Student: How can an antibody grip a site where nonpolar side chains and exposed backbone lie among positive charges? The target is the structural protein MipA from Moraxellaceae, and the binder is an antibody Fv.

Target: MVGTSYMRITPYGGFKAQVETDALGRSDGTSAKVAHLSRFKAMDDKITIYPELGLQWYNDKYNNYYFGVSEQESRRTGIKAYNADSSITPYVNVSASYAISPRWSAFISQHLEYLSDEQKDSPLVDNRVDSKTKIGFNYQF

Starting heavy and light chains: VH: QVQLQESGPGLVKPSETLSLTCSVSGASVNNDIWIWIRQPAGKGLEWIGRFLPGFTPNYNPSLRSRVTMSVDTSKNQFSLKLTSVTAADTAVYYCARDLGNGFGPAGAAYWGQGTLVTVSS VL: DIQMTQSPATLSASVGDRVSITCRASQSVGSFLAWYQQKPGKAPKLLIYKASSLQSGVPSRFSGSGSGSEFTLTISSLQPDDFAIYYCQQNFNDHPTFGQGTKVEIK

Co-folded model of the target and the binder:
Amino acid sequence: MVGTSYMRITPYGGFKAQVETDALGRSDGTSAKVAHLSRFKAMDDKITIYPELGLQWYNDKYNNYYFGVSEQESRRTGIKAYNADSSITPYVNVSASYAISPRWSAFISQHLEYLSDEQKDSPLVDNRVDSKTKIGFNYQF
Amino acid sequence: QVQLQESGPGLVKPSETLSLTCSVSGASVNNDIWIWIRQPAGKGLEWIGRFLPGFTPNYNPSLRSRVTMSVDTSKNQFSLKLTSVTAADTAVYYCARDLGNGFGPAGAAYWGQGTLVTVSS
Amino acid sequence: DIQMTQSPATLSASVGDRVSITCRASQSVGSFLAWYQQKPGKAPKLLIYKASSLQSGVPSRFSGSGSGSEFTLTISSLQPDDFAIYYCQQNFNDHPTFGQGTKVEIK
């Protein structure tokens, strides 16, 4: 995925606009998002929480790559054929980081996305809510 | 706990570029809103600009064509460049850190002690 | 640009007096207003943010009020340490602007 983003601060928090497209030719899909970004500090700056609330647009090529079932795939697998159109989905991401030392931090991130009708109606989708968890460490050089 | 210290040349020739650096201790330069403010002798405060690394900076419109702010993460510093200076740019320059309420600026809570920059031949 | 106008320009008062400084914005800034104190040769110090929130370490004799386009900084009982210049600043838009300052001096 290749993309560009624009982020700015305002008195109401941060705002991000981002566009990405598949430069490797797998999906040829394009997605875009707009989001509100926040940051809250606790425990004398040892804990920082990063809420992000946004809207994600996906074009039809993106949605067909991940949620579509072609006629050939349907015949091969027995799964109902499905052709998805473009969609807009709301999401929330909350990340938290903990300062272990001046250079090391640990983080956890939870992403929840409420799938659109175009995505939910795919025979490949069992749940309307897409949930992802990330955990890791950062080192500041 | 958070400390800011301005550094740079105190004398700059007209038409040249004013370059200042703010050294930050007690906080990471990557995660806060950083501000430059100046004050000519005997006059009021003039806001120059602010930025949060990774975000589009905001600059005073009257200075926008001459101002660049940047960060050096490895040294935990942020910087101001003001091009094509004149005597009107003579002032005490302050670096500051916003109170920081989740990317919403509220006010400069931490200040450097200030550095005088004189523009003179 | 949003212009911030302070009144009075100079305020003469005695220790123990209740004093008030007014800041008026050329358009509404909601509650995005800060107050600063500056003593000669020193950097400004944040007193009040978001119109009425007291910054940590600032004495409770300082208070802020107002919203929209008119704001007031009040010192309930003036102390010798309070003789200084006071600035308001709006933080509503992409070009925060300061008022011209109010000098509080000994009567």
């Amino acid at each position: 995925m290749v993309g560009t983003s624009y982020m700015r601060i305002t008195p109401y928090g941060g705002f991000k606009a981002q566009v990405e497209t598949d430069a490797l030719g797998r999906s040829d899909g394009t997605s875009a998002k707009v989001a509100h970004l926040s940051r809250f500090k606790a425990m004398d700056d040892k804990i920082t929480i990063y809420p992000e609330l946004g809207l994600q647009w996906y074009n039809d090529k993106y949605n067909n790559y991940y949620f579509g079932v072609s006629e050939q795939e349907s015949r091969r697998t027995g799964i109902k054929a499905y052709n998805a159109d473009s969609s807009i989905t709301p999401y929330v991401n909350v990340s938290a980081s903990y300062a272990i030392s001046p250079r090391w931090s640990a983080f956890i991130s939870q992403h929840l996305e409420y799938l659109s009708d175009e995505q939910k109606d795919s025979p490949l989708v069992d749940n309307r809510v897409d949930s992802k968890t990330k955990i890791g460490f950062n080192y500041q050089f | 706990q958070v400390q800011l210290q301005e550094s740079g040349p105190g004398l700059v020739k007209p038409s040249e570029t004013l370059s200042l650096t703010c050294s930050v201790s007690g906080a990471s330069v990557n995660n806060d809103i950083w501000i430059w403010i100046r004050q000519p002798a005997g006059k009021g405060l003039e806001w120059i600009g602010r930025f949060l690394p990774g975000f589009t900076p905001n600059y005073n419109p009257s200075l926008r064509s001459r101002v660049t702010m940047s960060v050096d993460t490895s040294k935990n510093q942020f910087s101001l460049k003001l091009t094509s200076v004149t005597a009107a740019d003579t002032a005490v320059y302050y670096c500051a850190r916003d109170l920081g309420n989740g990317f919403g600026p509220a006010g400069a809570a931490y200040w450097g002690q200030g550095t005088l920059v004189t523009v003179s031949s | 640009d949003i212009q911030m106008t302070q009144s009075p320009a100079t305020l003469s008062a005695s220790v123990g007096d209740r004093v008030s400084i007014t800041c008026r914005a050329s358009q509404s800034v909601g509650s995005f207003l800060a107050w600063y104190q500056q003593k000669p040769g020193k950097a400004p110090k944040l007193l009040i943010y978001k119109a009425s929130s007291l910054q940590s370490g600032v004495p409770s004799r300082f208070s802020g009020s107002g919203s929209g386009s008119e704001f007031t900084l009040t010192i309930s009982s003036l102390q010798p340490d309070d003789f200084a210049i006071y600035y308001c600043q709006q933080n509503f838009n992409d070009h925060p602007t300061f008022g011209q300052g109010t000098k509080v001096e000994i009567k």

Tutor: It has to cover the nonpolar surface while accommodating the polar groups. Every structure and effect here is a model's prediction, plausible but unverified by measurement. Numbering runs sequentially along each chain. Residues marked heavy or light are the antibody's, and all others are the target's.

Student: What happens with asparagine in place of light Phe92 and tryptophan in place of light Asp94?

Tutor: The pair is predicted to be deleterious, so the parent sequence stays. In CDR-L3, light Asp94 forms a salt bridge with Arg8, whereas tryptophan only lies against Arg8 and Thr10. Either residue at light 92 merely grazes Pro11 and Tyr12. The lost charge pairing is the likelier cost, despite new heavy-chain hydrogen bonds elsewhere.

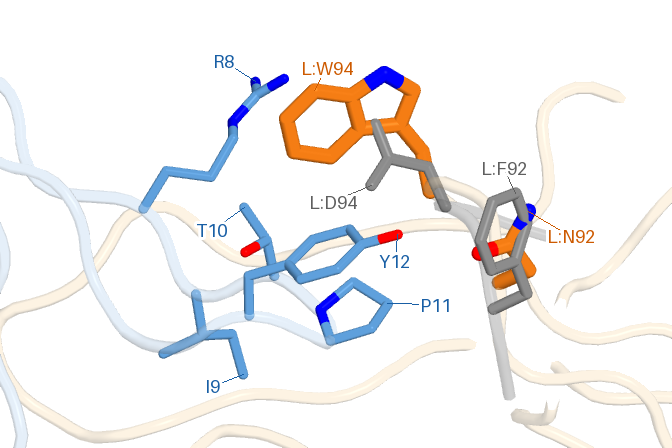
Light Trp94 and Asn92 near target Arg8, Thr10, Pro11 and Tyr12, with old side chains gray, new ones orange and target residues blue. These views use one predicted model apiece and draw its polar contacts as dashes; the discussion ignores those that don't recur across predictions.

Student: And tyrosine in place of heavy Asp32?

Tutor: This is predicted to stabilize the complex, and the design becomes the parent sequence. The CDR-H1 residue trades salt bridges with Arg39 and Lys41 for a hydrogen bond to Asp45. Meanwhile, the backbone of heavy Asn101 bonds to Arg39, and heavy Arg97 no longer sits near Lys41. Relief of that repulsion may contribute.

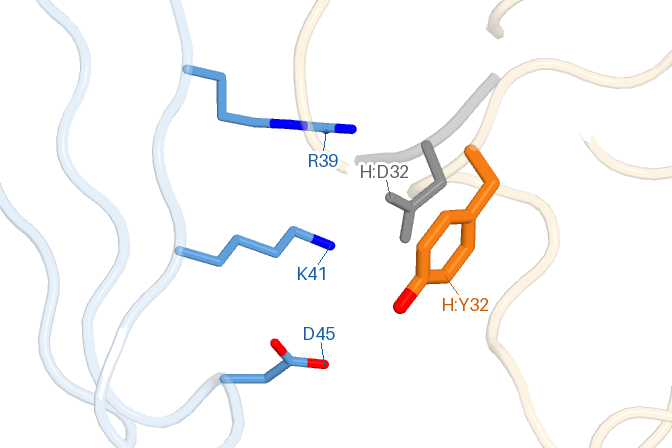
Tyrosine in place of heavy Asp32, with target Arg39, Lys41 and Asp45.

Student: What about glycine in place of heavy Phe55, with valine in place of heavy Phe103?

Tutor: By the model, that design is far less likely to bind, and it is dropped. In the parent sequence, the CDR-H2 ring at heavy 55 covers Met7, Arg8, Ile9 and Leu37. The CDR-H3 ring at heavy 103 covers Gly13, Gly14, Leu37, Ser38, Arg39 and Tyr50. Without them no reliable arrangement emerges, presumably because so much packing disappears.

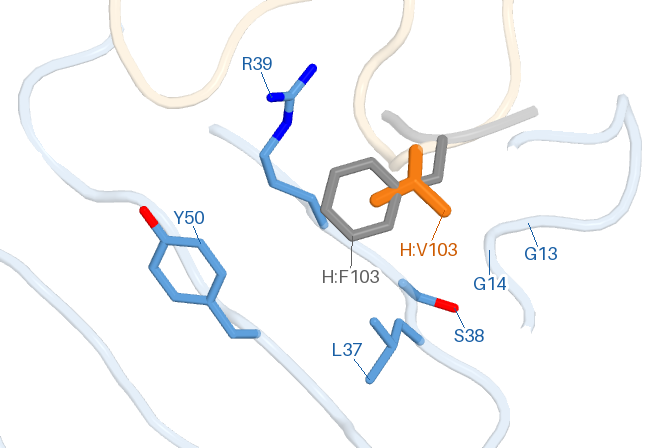
Valine in place of heavy Phe103, with target Gly13, Gly14, Leu37 and Tyr50.

Student: Valine in place of heavy Ile33, and histidine in place of heavy Asn101?

Tutor: They are predicted to be strongly deleterious, and neither is kept. In CDR-H1, valine still meets Ile9, as isoleucine does. Histidine loses the backbone hydrogen bond to Arg39, and heavy Phe103 leaves Tyr50. This design alone cannot apportion the blame.

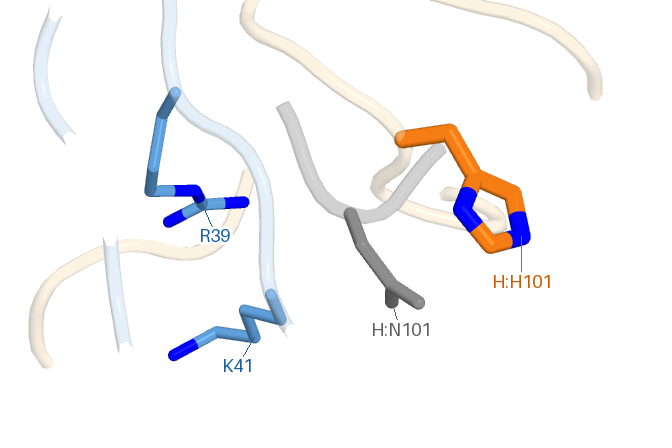
Histidine in place of heavy Asn101, with target Arg39 and Lys41.

Student: How does asparagine in place of heavy Phe55 fare, with tyrosine in place of heavy Gly104?

Tutor: Severe destabilization is predicted, so the parent sequence stands. The model cannot place this antibody with confidence. Asparagine is a small, polar replacement for a ring on a largely nonpolar patch, and tyrosine might crowd a spot where glycine just skims Thr10, Pro11 and Gly13.

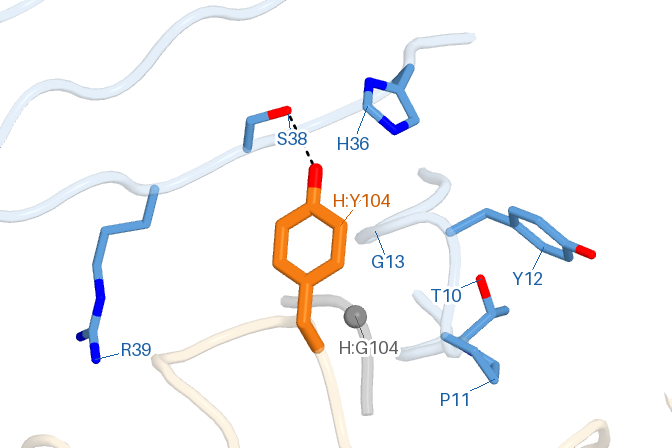
Tyrosine in place of heavy Gly104, with target Thr10, Pro11 and Gly13.

Student: And methionine in place of light Phe92?

Tutor: It is predicted to be neutral and is not adopted. Faint contact with Pro11 remains and that with Tyr12 goes, suggesting a peripheral position. Heavy Tyr32 also loses its bond to Asp45, with no evident penalty.

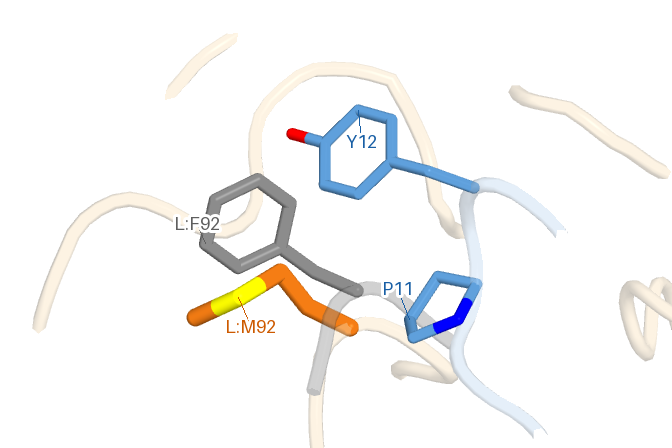
Methionine in place of light Phe92, with target Pro11 and Tyr12.

Student: What does valine in place of heavy Ile33 do alone?

Tutor: Binding becomes much less likely, by the model, so isoleucine stays. Valine, one carbon shorter, now scarcely reaches Ile9. A snug fit probably matters here, although valine keeps that contact in the earlier pair, so reach may not be the whole explanation. This substitution could account for that pair's result by itself.

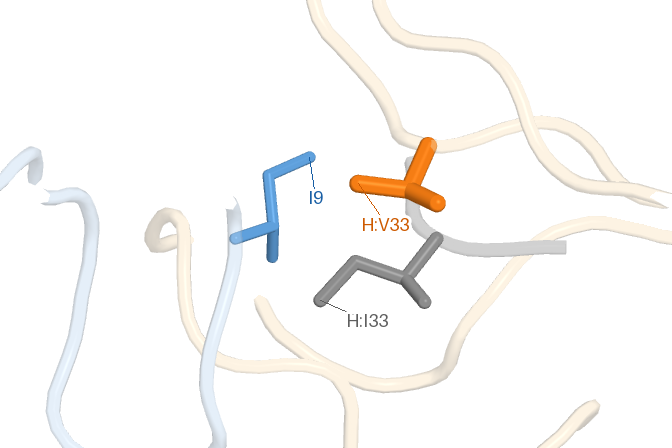
Valine in place of heavy Ile33, with target Ile9.

Student: Glutamate in place of heavy Tyr32, with alanine in place of heavy Thr56?

Tutor: The predicted effect is neutral, leaving the parent sequence unchanged. Glutamate gives up Asp45 and restores the salt bridges with Arg39 and Lys41. In CDR-H2, alanine loses threonine's side-chain hydrogen bond to Met7, but keeps the bond between their backbones and the packing against Tyr6. Gains and losses may cancel.

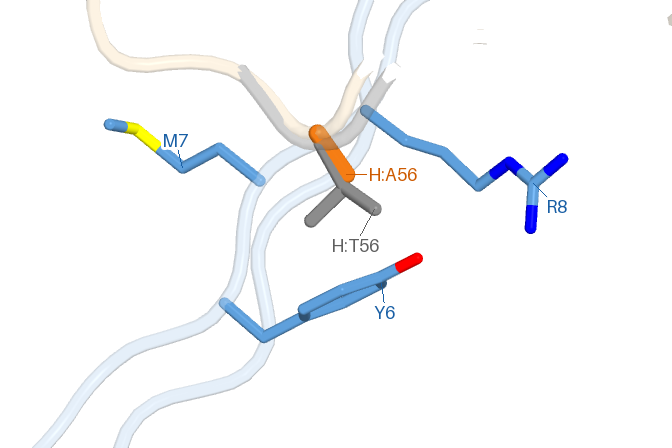
Alanine in place of heavy Thr56, with target Tyr6 and Met7.

Student: What of tyrosine in place of heavy Asn31 and isoleucine in place of heavy Leu52?

Tutor: Together they are predicted to destabilize the complex and are set aside. Tyrosine keeps the backbone hydrogen bond to Arg39 and adds contact with Lys41, while isoleucine rests on Ile9 as leucine does. These contacts do not explain the decline.

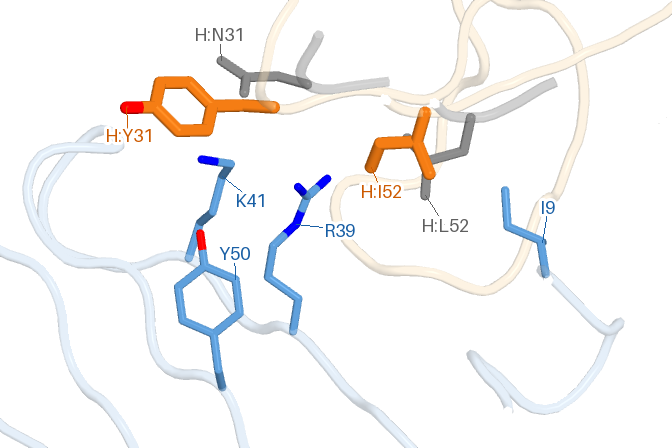
Heavy Tyr31 and Ile52 in place of asparagine and leucine, with target Ile9, Arg39 and Lys41.

Student: And aspartate in place of heavy Asn31, with tyrosine in place of heavy Phe103?

Tutor: This design is more likely to bind, by the model, and becomes the parent sequence. Aspartate retains the backbone bond to Arg39, and its negative charge adds a salt bridge with Lys41. Tyrosine preserves the ring's contacts and also reaches Ile9. Either or both could supply the gain.

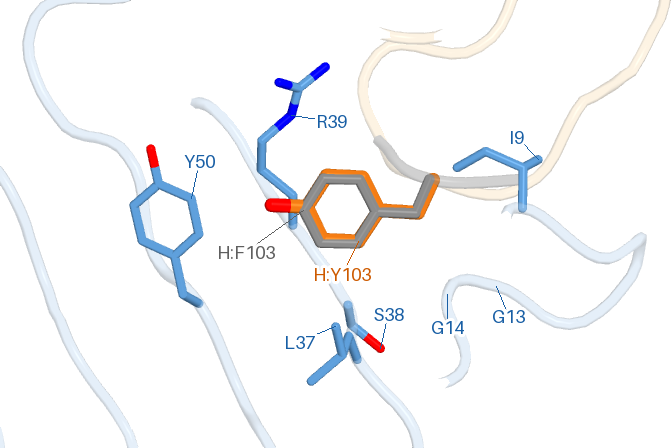
Tyrosine in place of heavy Phe103, with target Ile9, Gly13, Gly14 and Leu37.

Student: Tryptophan in place of heavy Phe55?

Tutor: A neutral result is predicted, so phenylalanine remains. The larger ring covers the same residues plus Gly14. Apparently there is room for it, but little reward for extra surface.

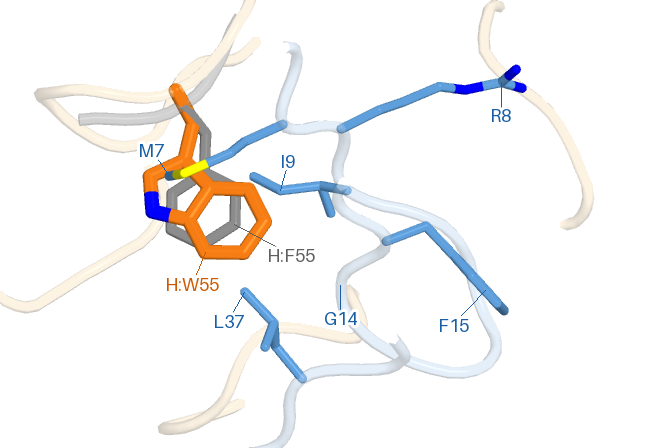
Tryptophan in place of heavy Phe55, with target Met7, Ile9, Gly14 and Leu37.

Student: How about phenylalanine in place of heavy Tyr32 and methionine in place of heavy Gly104?

Tutor: The model finds binding about as likely as before, and neither is retained. Lacking a hydroxyl, phenylalanine loses Asp45 and only brushes Arg39 and Lys41. Methionine gains packing against Tyr12. So the Asp45 bond again looks dispensable, and heavy 104 can accept some bulk.

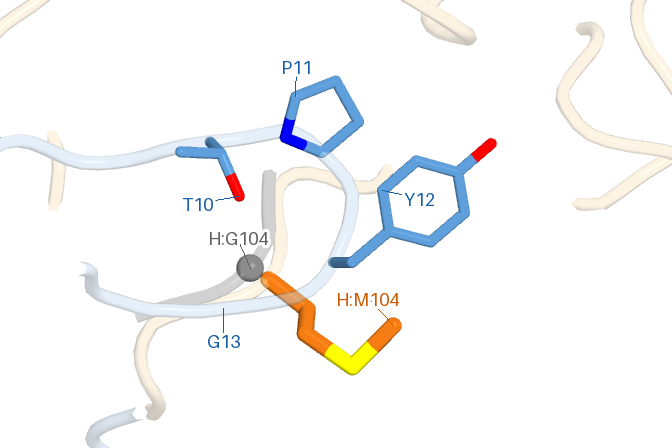
Methionine in place of heavy Gly104, with target Pro11, Tyr12 and Gly13.

Student: Phenylalanine in place of heavy Thr56, and threonine in place of heavy Tyr103?

Tutor: That combination is predicted to be highly deleterious and is discarded. Heavy 56 loses its side-chain bond to Met7, as it does with alanine. Threonine at heavy 103 bonds to the backbones of Gly14 and Leu37, but packs against only Gly13 and Gly14. Losing the broad ring seems the likelier cause, though the substitutions are not separated.

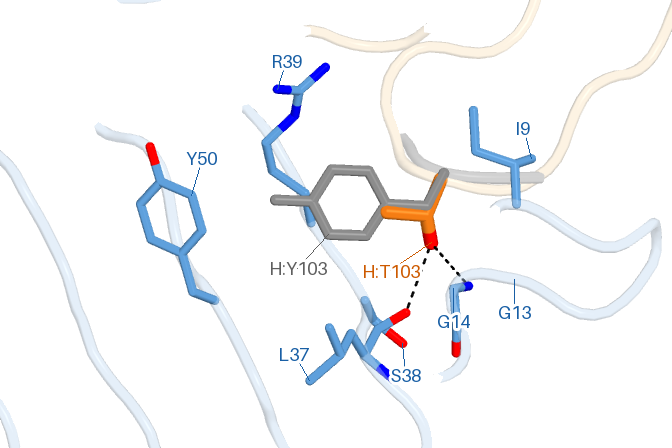
Threonine in place of heavy Tyr103, with target Gly13, Gly14, Leu37 and Arg39.

Student: And proline in place of heavy Asn101, with tyrosine in place of light Phe92?

Tutor: The pair is predicted to be beneficial and is carried forward. Proline keeps the backbone bond to Arg39, packs against Lys41 and may stiffen CDR-H3. Light Tyr92 only grazes Pro11. Around Ile9, heavy Arg50 gains contact while heavy Phe55 and Tyr103 lose it. The credit cannot be assigned to either substitution alone.

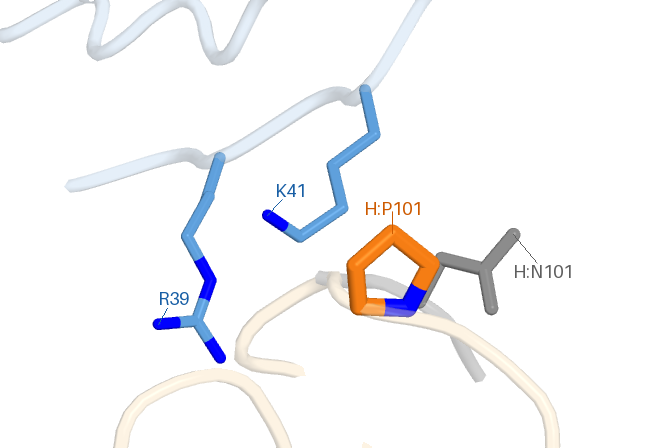
Proline in place of heavy Asn101, with target Arg39 and Lys41.

Student: Which design is best overall?

Tutor: That last one, carrying heavy Asp31, Tyr32, Pro101 and Tyr103, and light Tyr92. By the model it is far more likely to bind than the start, though confidence in its interface is moderate.

Final chains: VH: QVQLQESGPGLVKPSETLSLTCSVSGASVNDYIWIWIRQPAGKGLEWIGRFLPGFTPNYNPSLRSRVTMSVDTSKNQFSLKLTSVTAADTAVYYCARDLGPGYGPAGAAYWGQGTLVTVSS VL: DIQMTQSPATLSASVGDRVSITCRASQSVGSFLAWYQQKPGKAPKLLIYKASSLQSGVPSRFSGSGSGSEFTLTISSLQPDDFAIYYCQQNYNDHPTFGQGTKVEIK

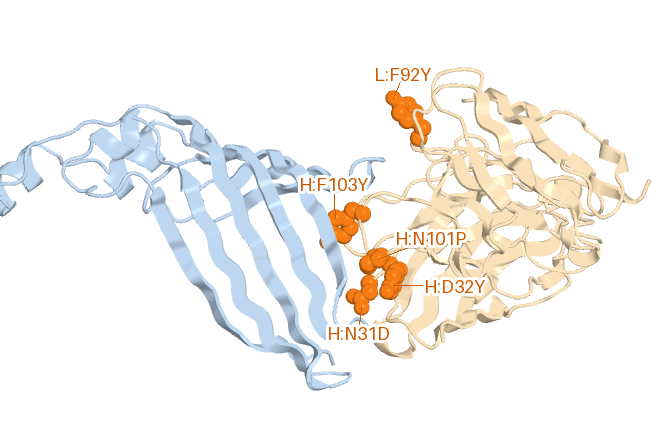
The final complex, with the target pale blue, the antibody pale orange and side chains that differ from the start as orange spheres.

Student: So what does this target want?

Tutor: The predictions favor aromatic rings at heavy 55 and 103, over Met7, Leu37 and the target's glycines, and isoleucine at heavy 33 against Ile9. They favor acids at heavy 31 and light 94, facing Lys41 and Arg8, and backbone hydrogen bonds from heavy 31 and 101 to Arg39 and from heavy 56 to Met7. Tyrosine beats aspartate at heavy 32, although that position, like light 92, accepts alternatives. Most evidence comes from paired substitutions, but it argues against shrinking the rings or removing the acid facing Arg8. The clearest single warning is against shortening heavy Ile33.